The target is a DUF4258 domain-containing protein from Bacillaceae: MMVLYSLHAKQRMNLRVISETEIKNALEHGRVIKTQEDGCIVVHHNRVRVVFAINQQQVTIVTVMPDKAFEKQVKRLAKKEKLTMKQATKKLKDIA

The starting design is an 81-residue minibinder: QVARELGPSSPFFQALVRLHNRVDALLRRDAREAVAAGETVDEFARSFREVLDRRIRDPELHRVMVEYAANQSERILREAQ

In silico complex, binder last:
């Protein structure tokens, strides 16, 4: 089975500091939380949500999102310590 | 790319991919028959739900495929027309 990443997904991974390992773990261990009108499937695992499409033996990662609770923690830390969202995300990942 | 070790071979994920492909193919075939019979979107969706109820035993895979099929029924039926 082949896993491919769209350009959009790679941009989101960089912006939100989400690794390929976290995405692969979400595919393997995550829970399907919904399906979308376009046929994509959404899984949730730990702090990430992954949107993917299936075509035969190919799985394409369409986009990625942080969990809302984690995102709130990132926003709070960024404001408190005057960090960028990316800096705050990295700091919270290291603590957790 | 999924890891090259046994980790990417999660039984649930592999079953999801296989089942998705089978359900999508059945939806498209049954949609052509539904159009020929003059079925509405609601009649088609209801009839197909019964197919899923009979064929899928795993509760989580059933939940996911029921939602998937419901989301796709209108589009696939309209495409078959």
């Amino acid at each position: 089975m082949m896993v491919l990443y769209s350009l959009h997904a790679k941009q989101r991974m960089n912006l939100r500091v989400i690794s390929e390992t976290e995405i692969k773990n979400a595919l393997e261990h995550g829970r399907v939380i919904k399906t979308q009108e376009d046929g994509c499937i959404v899984v949730h695992h730990n702090r990430v949500r992954v949107v993917f499409a299936i075509n035969q033996q190919q799985v394409t990662i369409v986009t990625v999102m942080p969990d809302k609770a984690f995102e709130k923690q990132v926003k709070r830390l960024a404001k408190k310590e005057k960090l960028t969202m990316k800096q705050a995300t990295k700091k919270l990942k290291d603590i957790a | 790319q999924v890891a090259r070790e046994l980790g990417p071979s999660s039984p649930f994920f592999q079953a999801l991919v296989r089942l998705h492909n089978r359900v999508d193919a059945l939806l498209r075939r049954d949609a052509r028959e539904a159009v020929a019979a003059g079925e509405t979107v609601d009649e088609f969706a209801r009839s197909f739900r019964e197919v899923l109820d009979r064929r899928i035993r795993d509760p989580e895979l059933h939940r996911v495929m029921v939602e998937y099929a419901a989301n796709q029924s209108e589009r696939i039926l309209r495409e078959a027309q």

The site spans the target's N-terminus, a helix carrying Leu27 and Glu28, and several strands. The binder's first helix rests Phe13 against target Met1, Leu27, Phe52 and Val59, while its third helix runs along target residues 31 to 39. All structures here are computed, and every outcome reflects how a predictive model scores the interface rather than any measurement. Each round makes its swaps in the best binder so far, called the template.

The first round swaps Arg4 to His, Gln14 to Glu and Glu67 to Asp, and the result is superior by the score. In the binder's N-terminal loop, Arg4 has no lasting contact, whereas His4 pairs backbones with target Val3, packs on Tyr5 and hydrogen-bonds to Glu20. On the third helix, the shorter Asp67 gives up target Lys34 but bonds more extensively with Thr35. Position 14 only grazes the target either way. The credit cannot be divided, and all three swaps enter the template.

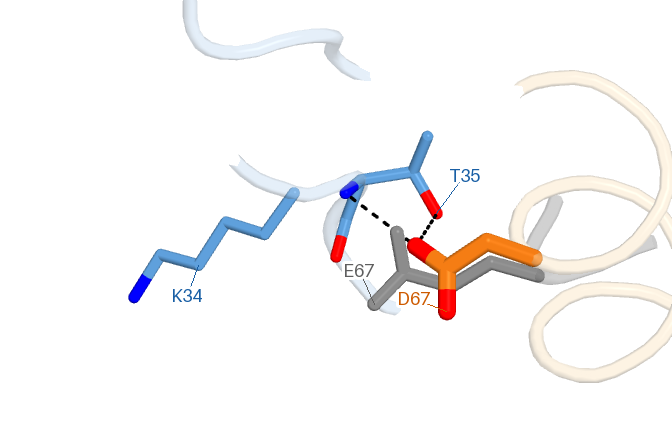
Glu67 to Asp beside target Lys34 and Thr35, with the old side chain gray, the new one orange and target residues blue. Dashes in these pictures mark polar contacts in a single prediction; a bond that most other predictions lack is treated as absent in the text.

Round two tries Glu14 to Gln, Asp67 to Glu and Arg75 to Lys, and comes out behind in the prediction. Glu67 regains target Lys34, but the hydrogen bond from its own backbone to Thr35 disappears. Lys75 loses a faint contact with target Glu37. A shorter acid may suit the strand better, though this round does not isolate it.

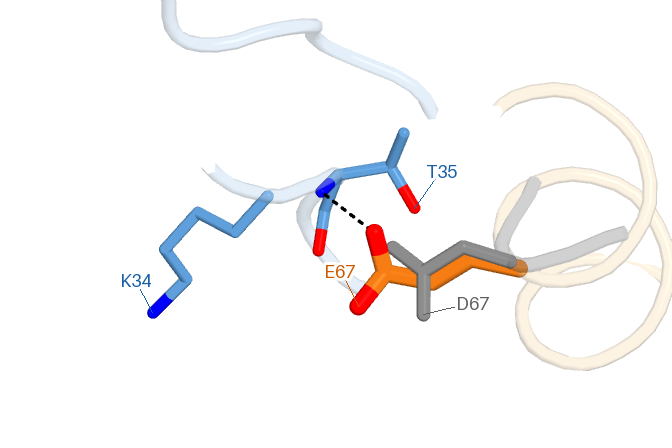
Asp67 to Glu, with target Lys34 and Thr35.

Phe13 to Leu with Val64 to Ala is far inferior by the score. Leu13 still meets target Met1 and Leu27 but no longer reaches Phe52 or Val59, suggesting an underfilled hydrophobic patch. Ala64, on the third helix, keeps its contact with target Val32 but offers less surface.

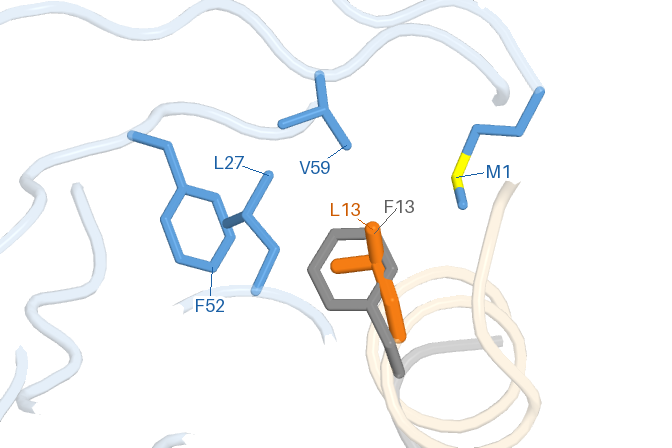
Phe13 to Leu among target Met1, Leu27, Phe52 and Val59.

With Gln1 to Arg and Arg63 to Glu, the design falls behind in the prediction. Arg1 loses glutamine's light contacts around target Leu4. Reversing the charge at 63 removes a possible repulsion with target Arg31, but no salt bridge results, and the hydrogen bond to the backbone of target Val32 is lost. That bond may be worth more than the repulsion costs.

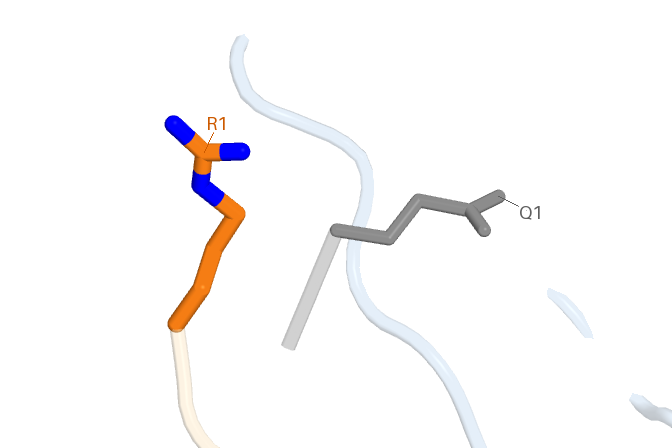
Gln1 to Arg, with the old binder laid onto the new pose and no target residue near enough to draw.

Round five pairs Gln1 to Thr with Gln72 to Asp and lands far behind. Thr1 packs on target Leu4. On the third helix, Gln72 hydrogen-bonds to the backbone of target Glu37, whereas Asp72 merely brushes that loop. A shorter, negative side chain is plausibly a poor match for a turn containing both Glu37 and Asp38.

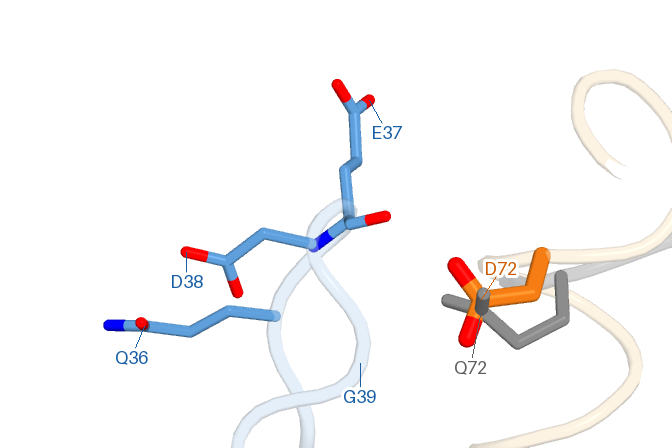
Gln72 to Asp near target Gln36, Glu37, Asp38 and Gly39.

Ser9 to Asn and Glu60 to Asp together prove far inferior by the score. Asn9 drops the loop's hydrogen bond from serine to target Glu28. Near the start of the third helix, Asp60 loses light contact with target Arg31 and Val32. These small losses do not fully explain so large a decline.

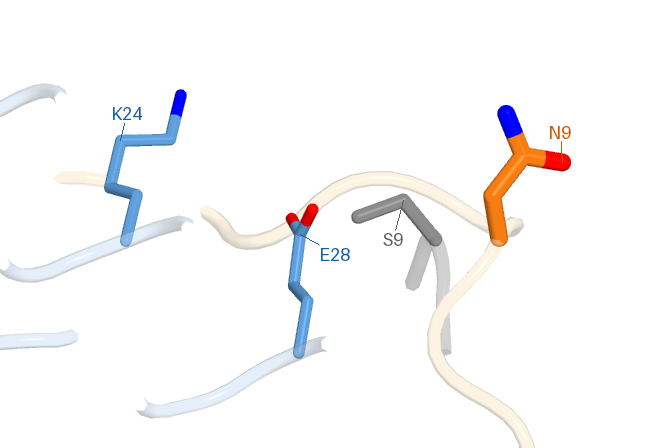
Ser9 to Asn, with target Lys24 and Glu28.

Next come Ser9 to Lys and His20 to Phe, which leave the design behind in the prediction. Despite its complementary charge, Lys9 makes no stable contact with target Glu28. On the first helix, Phe20 adds target Ile41 to the existing packing on Ile54, but the extra hydrophobic contact is not enough to put the pair ahead.

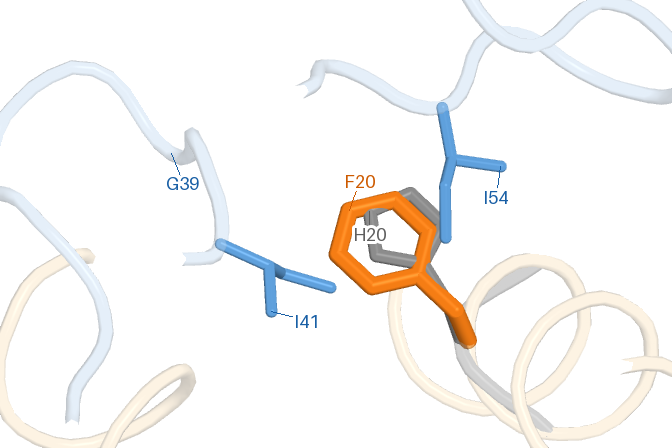
His20 to Phe beside target Gly39, Ile41 and Ile54.

Round eight combines Gln1 to Ile, Val2 to Ile and Glu60 to Pro, and is far inferior. The isoleucines pack on target Leu4 and Lys10, and position 2 keeps its backbone pairing with target Tyr5. Pro60, like Asp60, loses touch with the target. Both results would fit a need for a long acid near target Arg31, although other swaps accompany each.

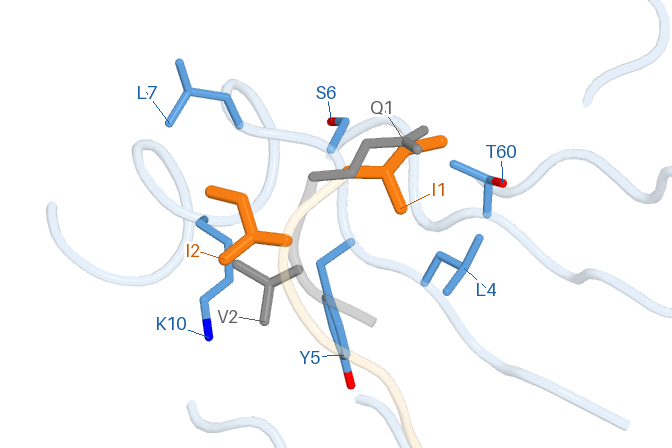
Gln1 to Ile and Val2 to Ile, with target Leu4, Tyr5 and Lys10 among the residues drawn.

Ala3 to Val with Gly7 to Asp comes out about level, and the template stays. Val3 packs on target Met2 and Leu4, which alanine only skims, while Asp7 lies loosely by target Lys24 and Glu28. Binder Ser9 now bonds to Glu28 through its backbone instead of its side chain. The loop seems to tolerate these changes without profiting.

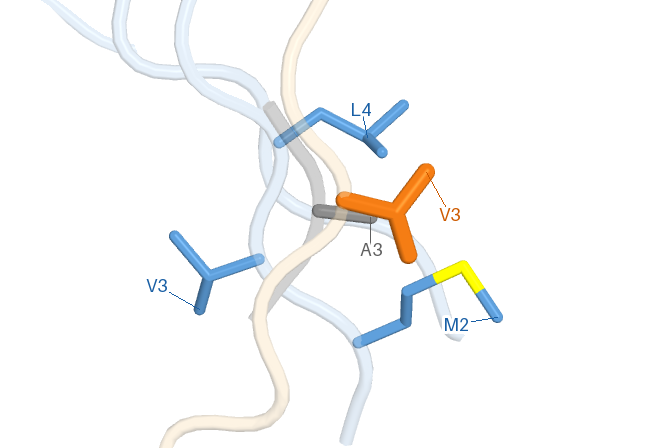
Ala3 to Val against target Met2, Val3 and Leu4.

The tenth round, Asn21 to Thr and Asn71 to Asp, is inferior by the score. On the first helix, Thr21 moves a hydrogen bond from the backbone of target Gln56 to that of Gln57, and binder Val17 gains packing. On the third, Asp71 keeps a bond to target Thr35 but loses the one to its backbone, and binder Asp67 loses two bonds there. A carboxylate cannot donate hydrogen bonds as an amide does, which may unsettle this network.

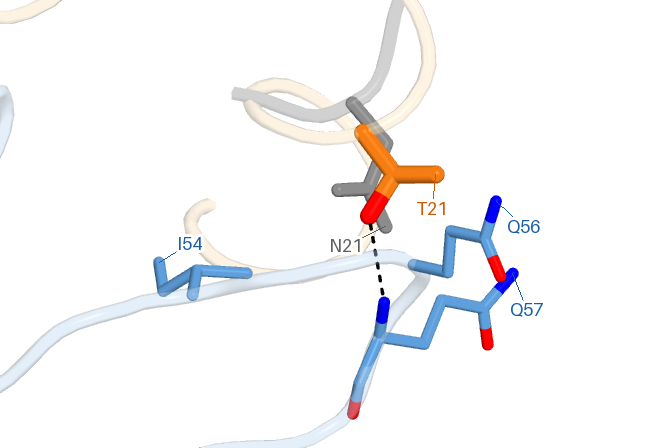
Asn21 to Thr near target Ile54, Gln56 and Gln57.

Leu6 to Met, Asp67 to Glu and Asn71 to Leu also come out behind. Met6 loses the loop's backbone pairing with target Met1, and Glu67 again trades a bond to target Thr35 for packing on Lys34. Leu71 packs along target residues 35 to 37, but its side chain cannot hydrogen-bond. This strand appears to prefer polar partners.

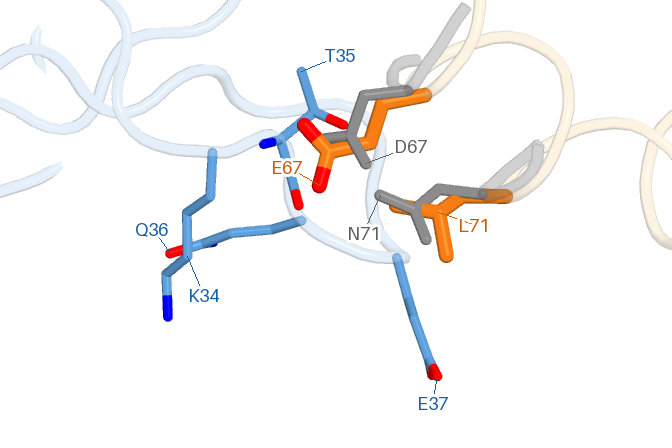
Asn71 to Leu and Asp67 to Glu along target Lys34, Thr35, Gln36 and Glu37.

Phe13 to Ile with Gln72 to Glu falls far behind, and the prediction cannot place the binder with confidence. The new contacts therefore cannot be read. The swaps remove the aromatic ring from the hydrophobic patch and put an acid where an amide faced the target's acidic turn, and either could be responsible.

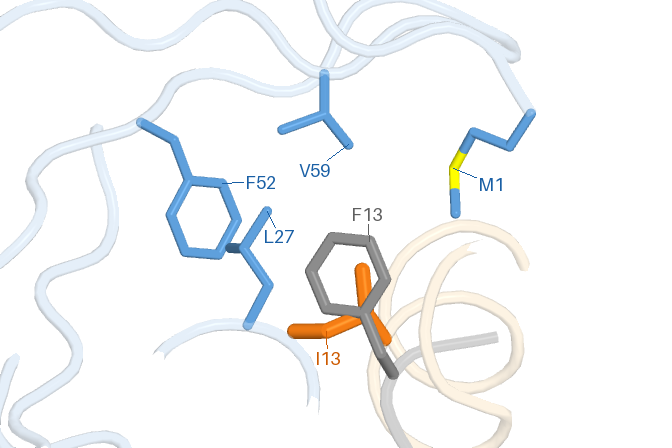
Phe13 to Ile, with target Met1, Leu27, Phe52 and Val59.

In round thirteen, Ala3 to Ile and Ser10 to Ala give an inferior design. Ile3 packs on target Leu4. Just before the first helix, Ala10 still touches target Glu28 but lacks the hydroxyl to bond with its backbone, and binder Ser9 lets go of Glu28 too. Weaker anchoring here is a plausible cause.

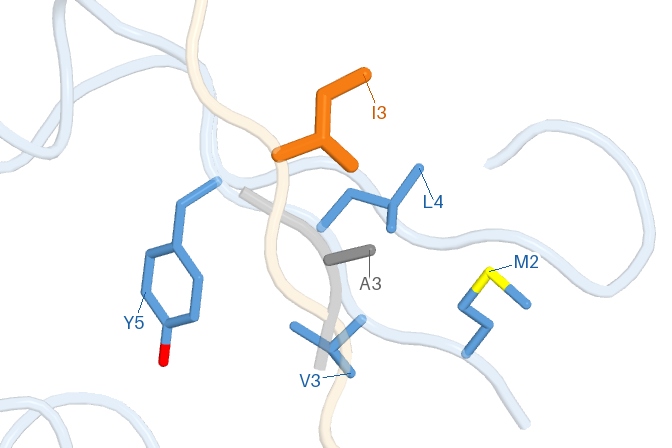
Ala3 to Ile beside target Met2, Val3, Leu4 and Tyr5.

Ser10 to Thr with Phe13 to Trp is far inferior by the score. Thr10 retains a hydroxyl yet also loses the bond to the backbone of target Glu28, perhaps because its branching alters the geometry. Trp13 touches the same four target residues as phenylalanine, so the contacts reveal no fault there, though its larger ring may fit less well.

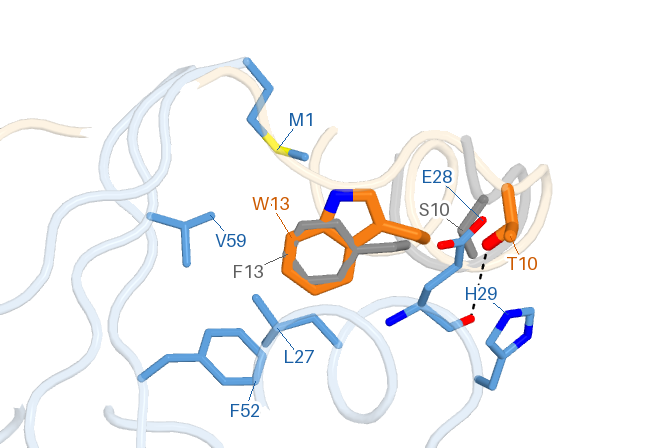
Phe13 to Trp and Ser10 to Thr, with target Met1, Leu27, Glu28, Phe52 and Val59.

Val2 to Ala and His4 to Arg leave the prediction essentially unchanged, and neither is kept. Backbone pairings with target Tyr5 and Val3 vanish, as does the histidine's bond to target Glu20. Instead, Ala2 packs on target Leu4 and Arg4 on Met2. The tip of the loop apparently has more than one acceptable arrangement.

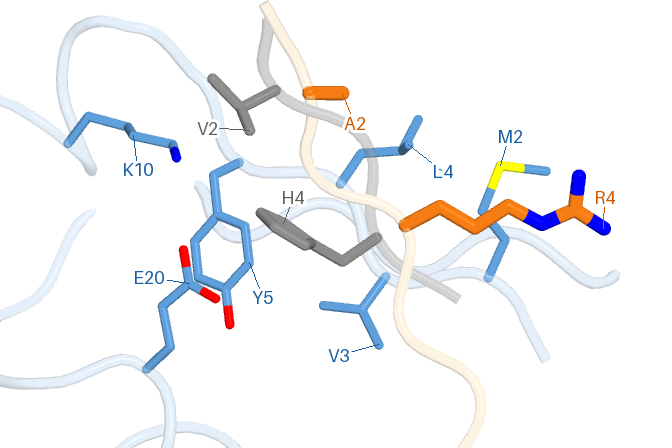
His4 to Arg and Val2 to Ala, with target Met2, Val3, Leu4, Tyr5 and Glu20.

Glu5 to Asp with Pro8 to Ile comes out ahead in the prediction. Asp5 hydrogen-bonds to the backbone of target Met1 and packs on Met2, both of which glutamate only grazes. Where Pro8 has no lasting contact, Ile8 packs on target Met1, Leu27 and Glu28, probably extending the hydrophobic cluster around binder Phe13. Although binder Asn21 loses its bond to target Gln56, both swaps join the template.

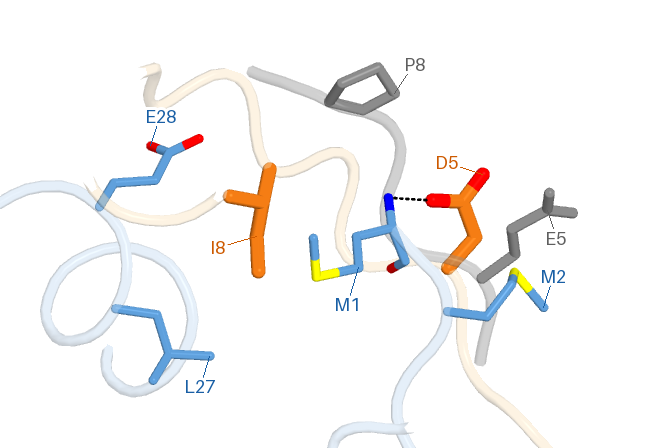
Pro8 to Ile and Glu5 to Asp, with target Met1, Met2, Leu27 and Glu28 and the old binder laid onto the new pose.

His20 to Gln with Asn21 to Thr is superior to this new template, and both are kept. Gln20 preserves the packing on target Ile54 and adds a hydrogen bond to its backbone. Asn21 by now only packs on target Gln57, whereas Thr21 also touches Gln56 and bonds to the Gln57 backbone. Thr21 appeared in an inferior design in round ten, so its partner swap or the surrounding sequence likely matters.

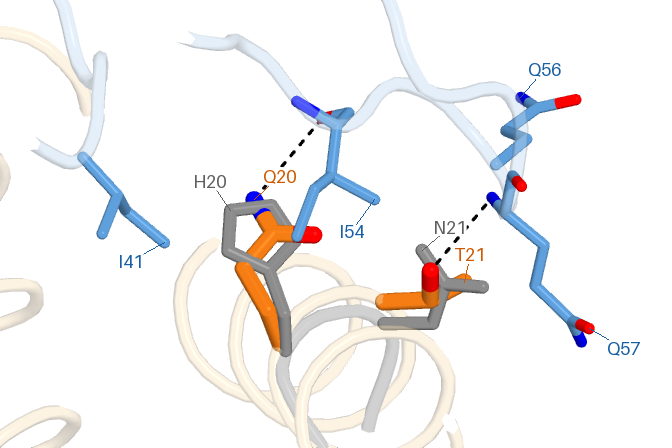
Asn21 to Thr and His20 to Gln, with target Ile41, Ile54, Gln56 and Gln57.

That design is the best overall, far superior to the start by the score, with a confidently predicted interface: QVAHDLGISSPFFEALVRLQTRVDALLRRDAREAVAAGETVDEFARSFREVLDRRIRDPELHRVMVDYAANQSERILREAQ

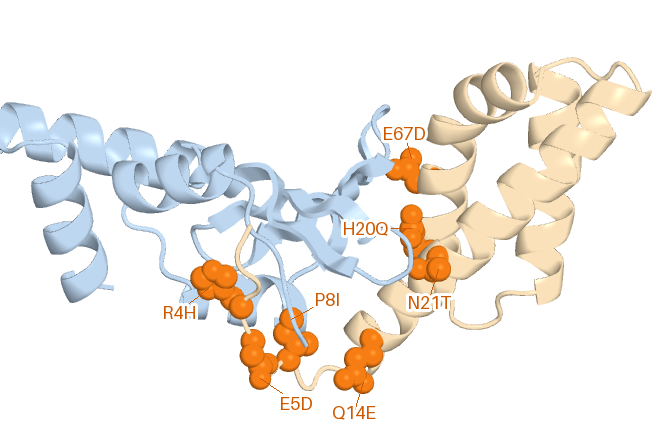
The final complex, with the target pale blue, the binder pale orange and side chains that differ from the start as orange spheres.

The predictions favor a hydrophobic center ringed by closely fitted hydrogen bonds, though no swap was tested alone. At the center, binder Phe13 covers target Met1, Leu27, Phe52 and Val59, flanked by Ile8 and Val17. Designs with a smaller aliphatic residue or a larger ring at 13 all fall far behind.

Around it, the favored side chains are mostly polar and often meet the target's backbone: Asp5 at Met1, Ser9 and Ser10 at Glu28, Gln20 at Ile54 and Thr21 at Gln57. On the third helix, the predictions favor Glu60, which forms a salt bridge with target Arg31 in the final model, Arg63 and Val64 against Val32, a short acid at 67 and an amide at 71 against Thr35, and Gln72 at Glu37. They disfavor acids at 63, 71 or 72, trading these polar residues for hydrophobic ones, and counting on extra packing at the tip of the binder's loop to improve the design.